# A nanobody against a Desulfovibrionaceae toxin

The starting design was a nanobody (VHH) set against helices and loops in the C-terminal part of its target, a toxin sequence from Desulfovibrionaceae that may represent a single domain. Every structure and binding effect described here was computed rather than measured.

Target sequence: MTPEQLANSYLAALWDGILPVNPIKFANAIGLQVIPEESLQGCNRSGEYREGVIAFNPGHHSNRTRFTVAHELGHHALQHGPSARETHSFGYSWKEQQANEFAASLIMPREAITQLLSEGVTNLNDMARSFGVSPRAMEIRLERLGYL

Starting design: QVQLQESGGGLVMTGGSLRLSCAVSGRTRGLVAMAWFRQAPGKEREFVSGMFLAGGKTYSADSVKDRFTISRDKTKNTVYLQMNSLKPEDTAVYYCAALRIKRSGSFYEPSSYNYWGQGTQVTVSS

The two are predicted to dock like this:
């Protein structure tokens, strides 16, 4: 199952259909606790996934926090637990890339993009506002989907 | 990378009908809208009718909304403009246009559209 296919399964089961997508609701629904963690702010880190918990930097903007929570939820959903034989730098990068794909797919679903287009939201900046993401994040998503 | 070819223009009497066709070819993935614009002599190009490809929802300028209908045949990769109850003021070159997403812009503005056909002349006589 690809990261996007897995994100779609979460959306199908848990999403209320309202934009922006709230990944905290998804994490809570599957038994994960989402907490602010001041130590992340002190060392300028965005978030962390550990057993049963997603921690986020309380100093970050809500748009960044939304993506961070979705990214850490991605590590859980993709079962990025202990892995025999992965090197730190290579295996870490691959896992981060998959978690990013999961997060982007969860926060900016293809179905929601199609719906916004059908409603006349055809410029990037307005679409980014609807999803509660930065214009850069929206641009990357649209590029990967073939719209750009 | 996208080619648009209009056809179906010509001379018609007031009250008559025409159907314009726009054949779409090339790299069509990622197009989000198609529209018809027109330009009368001495005037700027103006929006006539358009369609969002994702849901098929259509919009037309107020001056034509009860007379002109945009439609699409996905199997032929063709967009149509059915023009009924034609008036002399409908005389113009009609252009087919296609839109990809941009940072800003409007569905209704010619400057927002990425690809254009060469145009087809419609002349409505009294």

Residues are numbered sequentially along each chain, without an antibody numbering scheme.

All three binding loops reached the target. In CDR1, V32 rested against target L117 and Y147. In CDR2, F52 lay across target S118, G120 and T122, and A54 met target T114. In CDR3, L99 touched target T122, while I101 sat among target L117, N123, L124, L142, Y147 and L148. Binder K102 and R103 made backbone-to-backbone hydrogen bonds with target L124 and N125, respectively, and R103 also formed a salt bridge with target E139.

## CDR1 and CDR3 around the target's leucines

The first candidate carried V32I, and its complex with the target was predicted to be far weaker than that of the starting design. Valine had fitted against target L117 and Y147, whereas the isoleucine variant could not be placed reliably. Both side chains are hydrophobic and branch next to the backbone, but isoleucine has one more carbon. Crowding was a plausible explanation, though there was no dependable structure to confirm it.

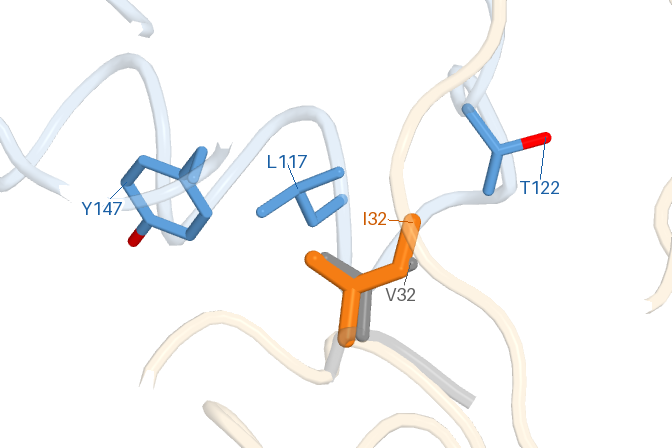
Binder change V32I beside target L117, T122 and Y147, with the old side chain in gray, the new one in orange and target residues in blue. Only one of the repeated predictions is pictured each time, with dashes for its possible hydrogen bonds; the text follows the consensus of the predictions, so the two can differ.

When R103S was introduced into the starting design, predicted binding weakened. Arginine had combined backbone hydrogen bonding to target N125 with the salt bridge to E139, and with serine the binder's position became uncertain. Serine retains the backbone groups but is short and neutral, which suggested that the side chain's length, its charge or both were useful.

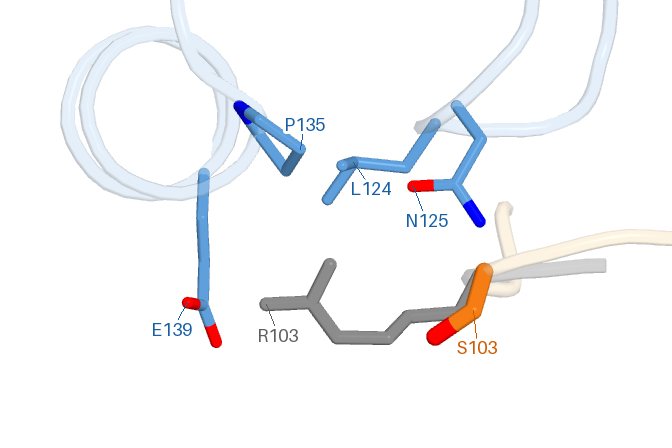
Binder change R103S with target L124, N125, P135 and E139.

Giving the binder I101V resulted in a loss of predicted affinity. Isoleucine had occupied the mostly hydrophobic patch lined by target L117, L124, L142, Y147 and L148, and no trustworthy arrangement emerged for valine. Being a carbon shorter, valine probably filled the space less completely. The starting sequence remained the working design.

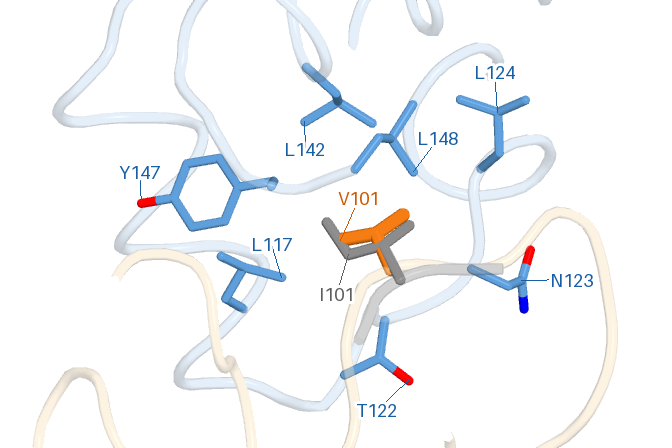
Binder change I101V amid target L117, L124, L142, Y147 and L148.

Carrying K102Q, the binder formed a stronger predicted interaction than the working design did. Glutamine kept lysine's backbone hydrogen bond with target L124, and over in CDR2, binder A54 gained contact with target S118. The change removed a positive charge while leaving a flexible, polar side chain, but the unaltered local bond did not explain the gain. K102Q was carried forward.

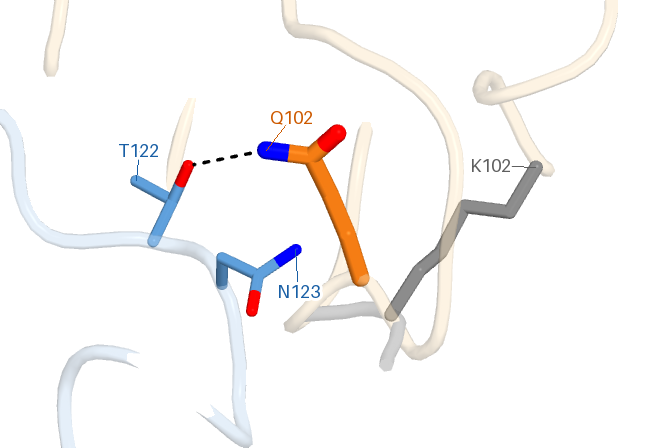
Binder change K102Q near target T122 and N123.

## CDR2 and CDR3 along the target loop and neighboring helices

The complex between the target and the F52W variant was computed to be far weaker than that of the working design. In that design, binder F52 lay against target G120 and T122, but with tryptophan no binding position could be assigned with confidence. The larger, fused ring system may have been too bulky to sit so close to the target loop.

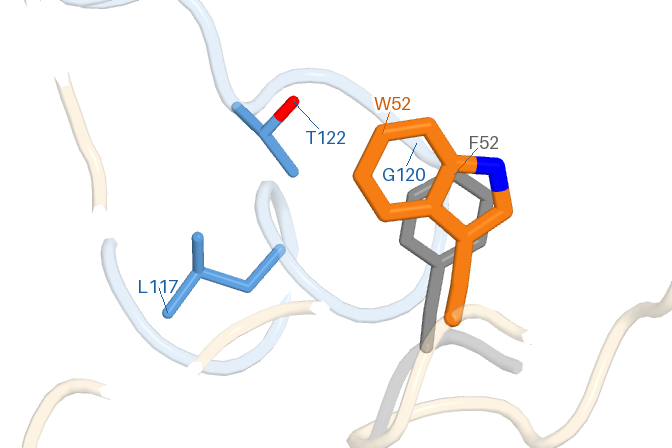
Binder change F52W beside target L117, G120 and T122.

With R103K introduced, predicted binding stayed about the same, and arginine was retained. In the working design, arginine formed the salt bridge with target E139, while lysine instead showed a hydrogen bond from its backbone to target N125. That particular salt bridge therefore seemed dispensable. Taken with the serine result, this suggested that either long, positively charged side chain could serve near the acidic target residue.

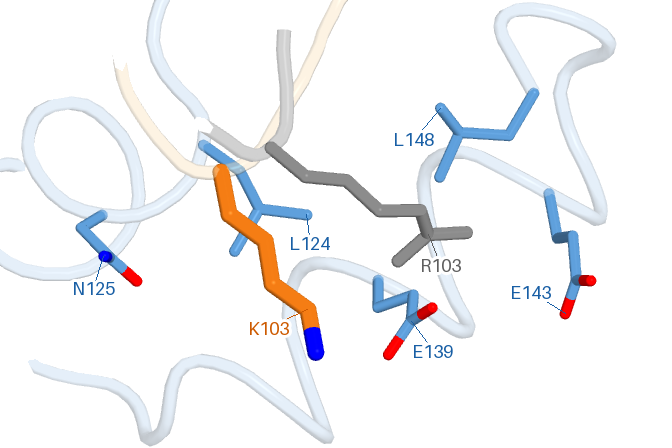
Binder change R103K with target L124, N125, E139, E143 and L148.

When the binder took on I101K, the result was a large loss of predicted binding. Isoleucine had nestled among target L117, L124, L142, Y147 and L148, and the lysine variant had no reliable placement. Burying a charged amino group among such residues means stripping away its water with little compensation. That cost could explain why lysine fared even worse here than valine had.

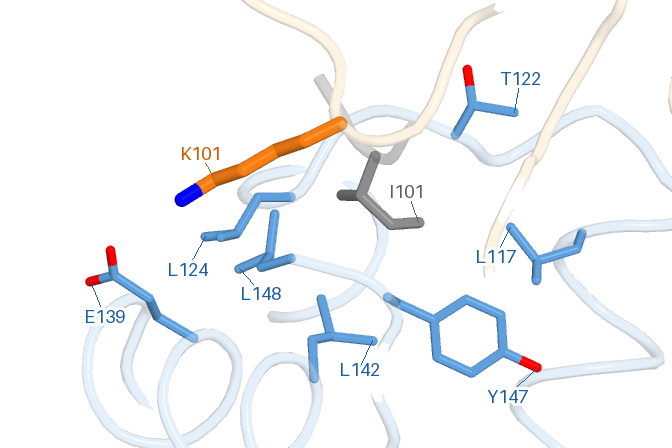
Binder change I101K, laid onto the earlier design's pose, among target L117, L124, E139, L142, Y147 and L148.

Carrying F107W in CDR3, the binder was predicted to hold the target far more strongly than the working design did. Phenylalanine had made no consistent contact, whereas tryptophan reached target G120. Glycine has no side chain, so it can leave the backbone accessible to a broad ring.

Other parts of CDR3 also engaged. Binder L99 gained contact with target T122, R103 formed a backbone-to-backbone hydrogen bond with target N125, and the backbone of G105 bonded to target N123. The larger ring appeared to help seat the whole loop, and F107W joined K102Q in the working design.

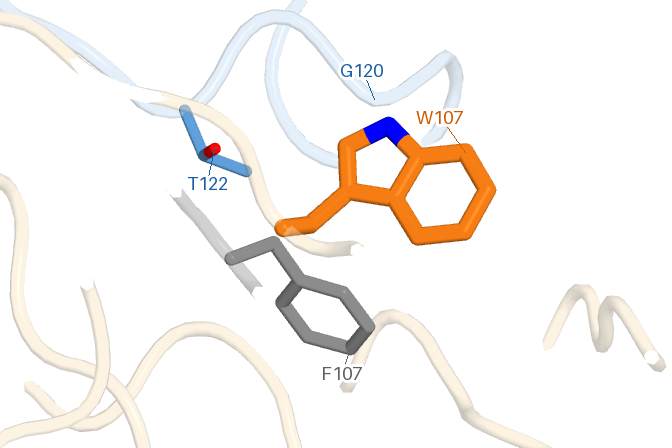
Binder change F107W beside target G120 and T122.

The F52S variant was predicted to bind far less tightly than the updated working design. Phenylalanine had covered target S118, G120 and T122. Serine still touched S118 and made a hydrogen bond to the backbone of target L117, but it left the loop residues behind.

Binder Q102 gained a backbone hydrogen bond with target T122, yet I101 lost target N123, R103 lost its backbone pairing with target N125, and W107 lost target G120. The new hydrogen bonds apparently could not make up for the missing hydrophobic surface and the disturbance to CDR3.

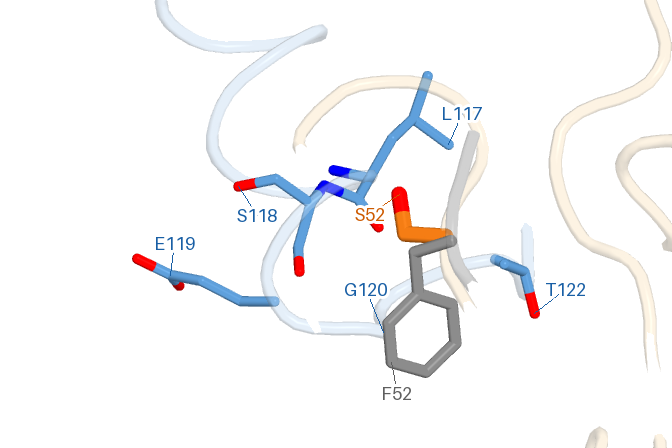
Binder change F52S with target L117, S118, E119, G120 and T122.

## The rim of the interface and the CDR1 contact

When K57R was introduced into CDR2, computed binding stayed about the same. Lysine had only grazed target S118, while arginine made a hydrogen bond to its backbone. Binder A54 meanwhile lost contact with target L117. The two effects may have offset each other, or the new bond may have been worth little in competition with water. Lysine was kept.

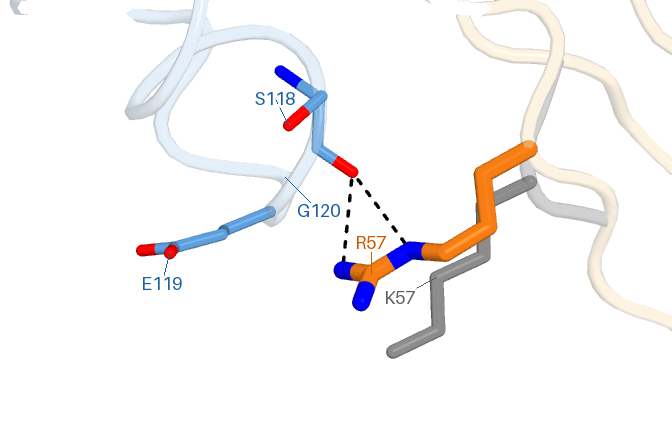
Binder change K57R near target S118, E119 and G120.

Applying V32I to the working design, which now held Q102 and W107, produced a loss of predicted affinity. This time the variant could be placed, and isoleucine touched target L117, T122 and Y147 just as valine did. The differences lay elsewhere: binder W107 gained target T122, but A54 lost target L117 and S118, and L99 lost target T122. The extra carbon seemed to lift neighboring residues off the surface, a reading that also fitted the earlier, larger setback.

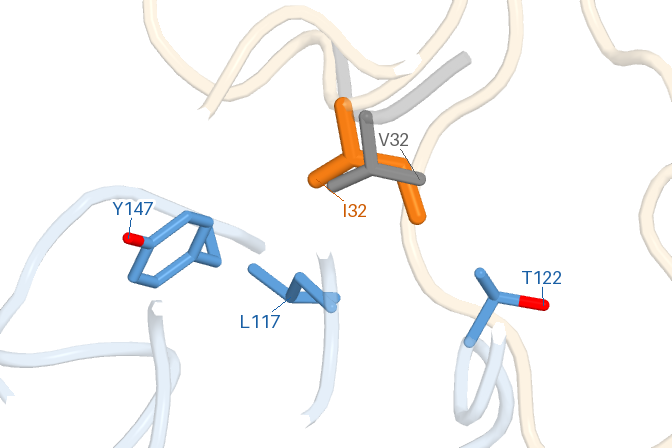
Binder change V32I against target L117, T122 and Y147.

Carrying N114Q in CDR3, the binder formed a predicted interaction that roughly matched the working design's. Neither asparagine nor the longer glutamine made lasting contact with the target, so little effect was unsurprising. Binder I101 picked up a contact with target T122 without evident benefit, and the change was not kept.

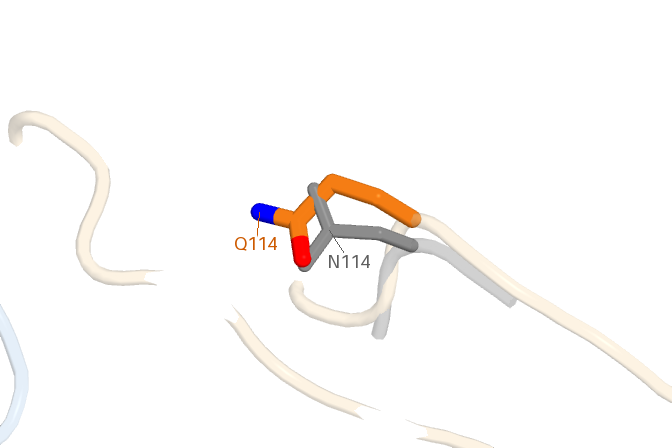
Binder change N114Q, with no target residue close enough to be drawn.

## The target loop from G120 to N123

The complex between the target and the G105L variant was predicted to be far weaker than that of the working design. The backbone of this CDR3 glycine had hydrogen-bonded to target N123, and with leucine the binding arrangement could not be resolved. Glycine allows close approach and backbone angles that other residues disfavor, so leucine may have obstructed the target or distorted the loop.

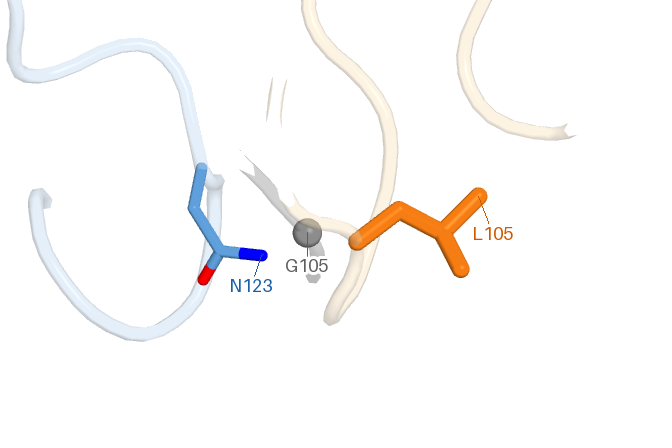
Binder change G105L beside target N123.

With F52L introduced, predicted binding improved. Phenylalanine had spanned target S118, G120 and T122, whereas leucine touched only G120. Binder I101 gained contact with target T122, and W107 shifted from target G120 to T122.

Leucine's smaller footprint may have let CDR3 settle more favorably while keeping a hydrophobic group against the loop. Alongside the tryptophan and serine candidates, this pointed to a preference for a medium-sized, nonpolar side chain at binder position 52. F52L was carried forward with K102Q and F107W.

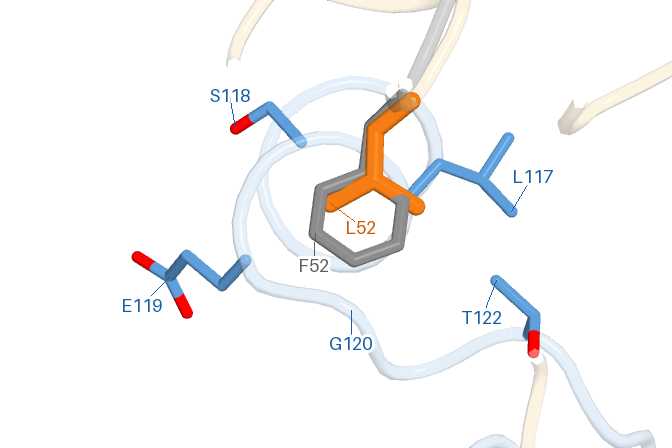
Binder change F52L with target L117, S118, E119, G120 and T122.

## Outer positions of CDR2 and CDR3

When this working design took on K57R, the result was essentially no change in predicted binding. Lysine brushed target S118, and arginine brushed both S118 and E119. Despite the nearby acidic side chain, no salt bridge appeared. As before, the position seemed too peripheral to distinguish between these basic residues, and lysine stayed.

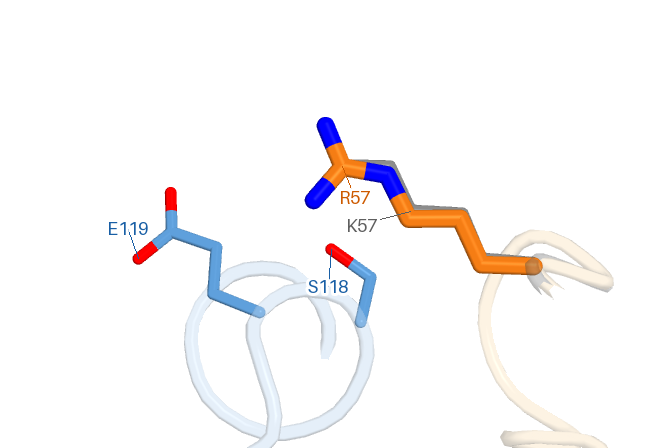
Binder change K57R near target S118 and E119.

Carrying S111E, the binder had about the same computed affinity as the working design. Neither serine nor glutamate at this CDR3 position engaged the target consistently. The added negative charge probably remained in solvent, and the change was not adopted.

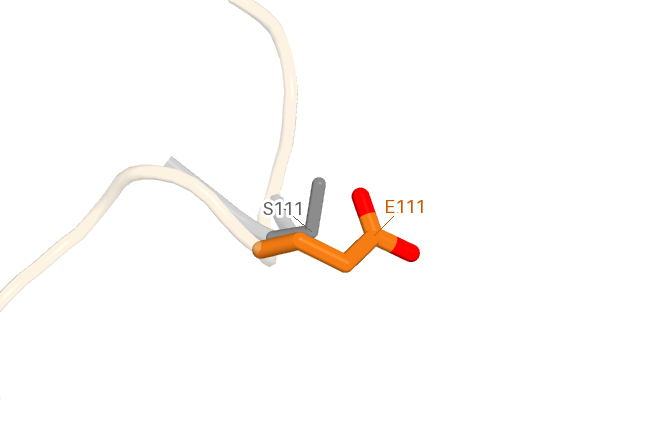
Binder change S111E, with no target residue near enough to appear.

## CDR3 beside target T122 and N123

The Q102F variant was predicted to bind less tightly than the working design. Phenylalanine preserved the backbone hydrogen bond with target L124 and added a contact with target N123, but binder W107 lost its hold on target T122. A rigid ring beside polar N123 may have been a poor trade for that contact. Of the residues examined at binder position 102, neutral, polar glutamine appeared the best suited, and it stayed.

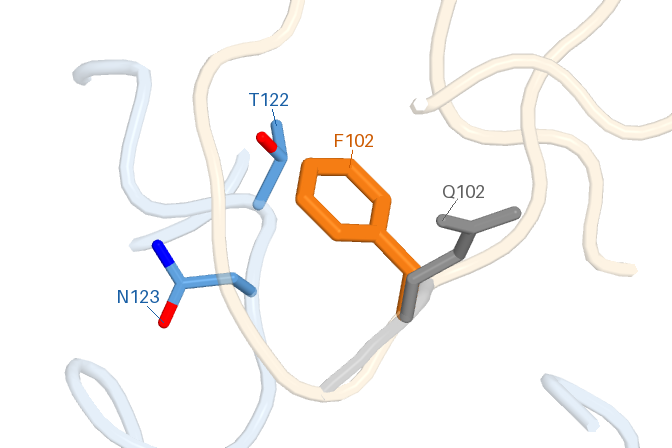
Binder change Q102F beside target T122 and N123.

When W107F restored the original residue at that position, predicted binding weakened. Tryptophan had rested on target T122, while phenylalanine made no steady contact, and the hydrogen bond from the backbone of binder G105 to target N123 disappeared. That bond had arrived with tryptophan and now left with it, supporting the idea that the larger ring helped position CDR3. Tryptophan was retained.

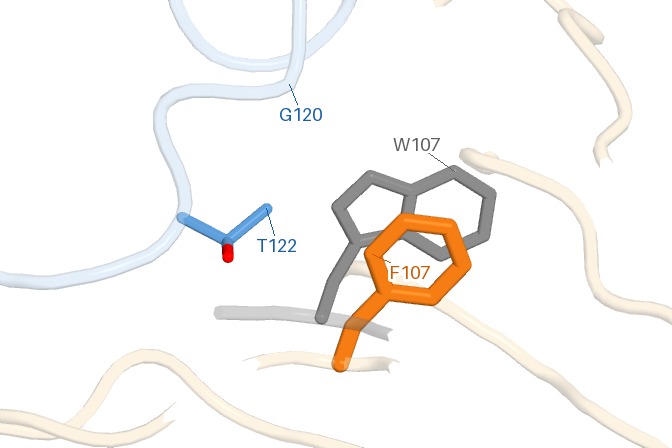
Binder change W107F near target G120 and T122.

## The interface as a whole

The best design combined F52L, K102Q and F107W. It was predicted to bind far better than the starting design, and its interface was modelled with confidence. That model also showed binder R27 hydrogen-bonded to the backbone of target L148 and binder R100 resting against the same residue, although neither position was varied.

Final design: QVQLQESGGGLVMTGGSLRLSCAVSGRTRGLVAMAWFRQAPGKEREFVSGMLLAGGKTYSADSVKDRFTISRDKTKNTVYLQMNSLKPEDTAVYYCAALRIQRSGSWYEPSSYNYWGQGTQVTVSS

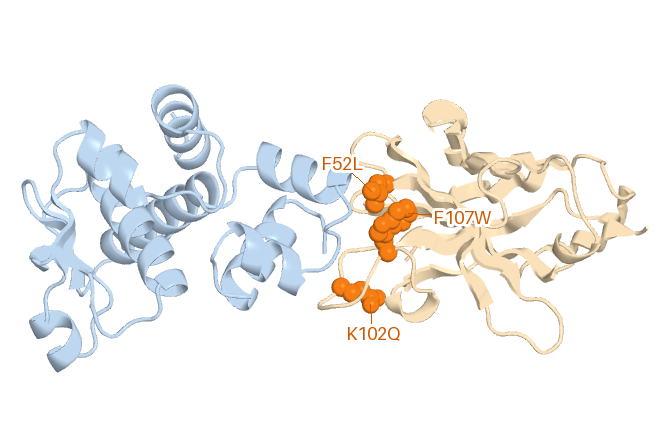
The whole final complex, with the target in pale blue, the binder in pale orange and the side chains changed by F52L, K102Q and F107W as orange spheres.

Against this target, the predictions favored a closely fitted hydrophobic center, with isoleucine at binder position 101 among the target's leucines and Y147, and valine at position 32 alongside. At the target loop around G120 and T122, they favored a medium-sized nonpolar residue, leucine, at binder position 52 and the broad ring of tryptophan at 107. Along target N123 to N125, they favored CDR3 backbone hydrogen bonds, with neutral glutamine at binder position 102, a long basic residue at 103 and glycine at 105.

The same predictions argued against shortening or charging binder position 101, enlarging 32 or 105, making 52 either very bulky or small and polar, cutting 103 down to serine, or placing phenylalanine at 102 or 107. The changes tried at outer positions 57, 111 and 114 made little computed difference. An added contact was no guarantee of better predicted binding, and the favored side chains appeared to be those that also left their neighbors well seated.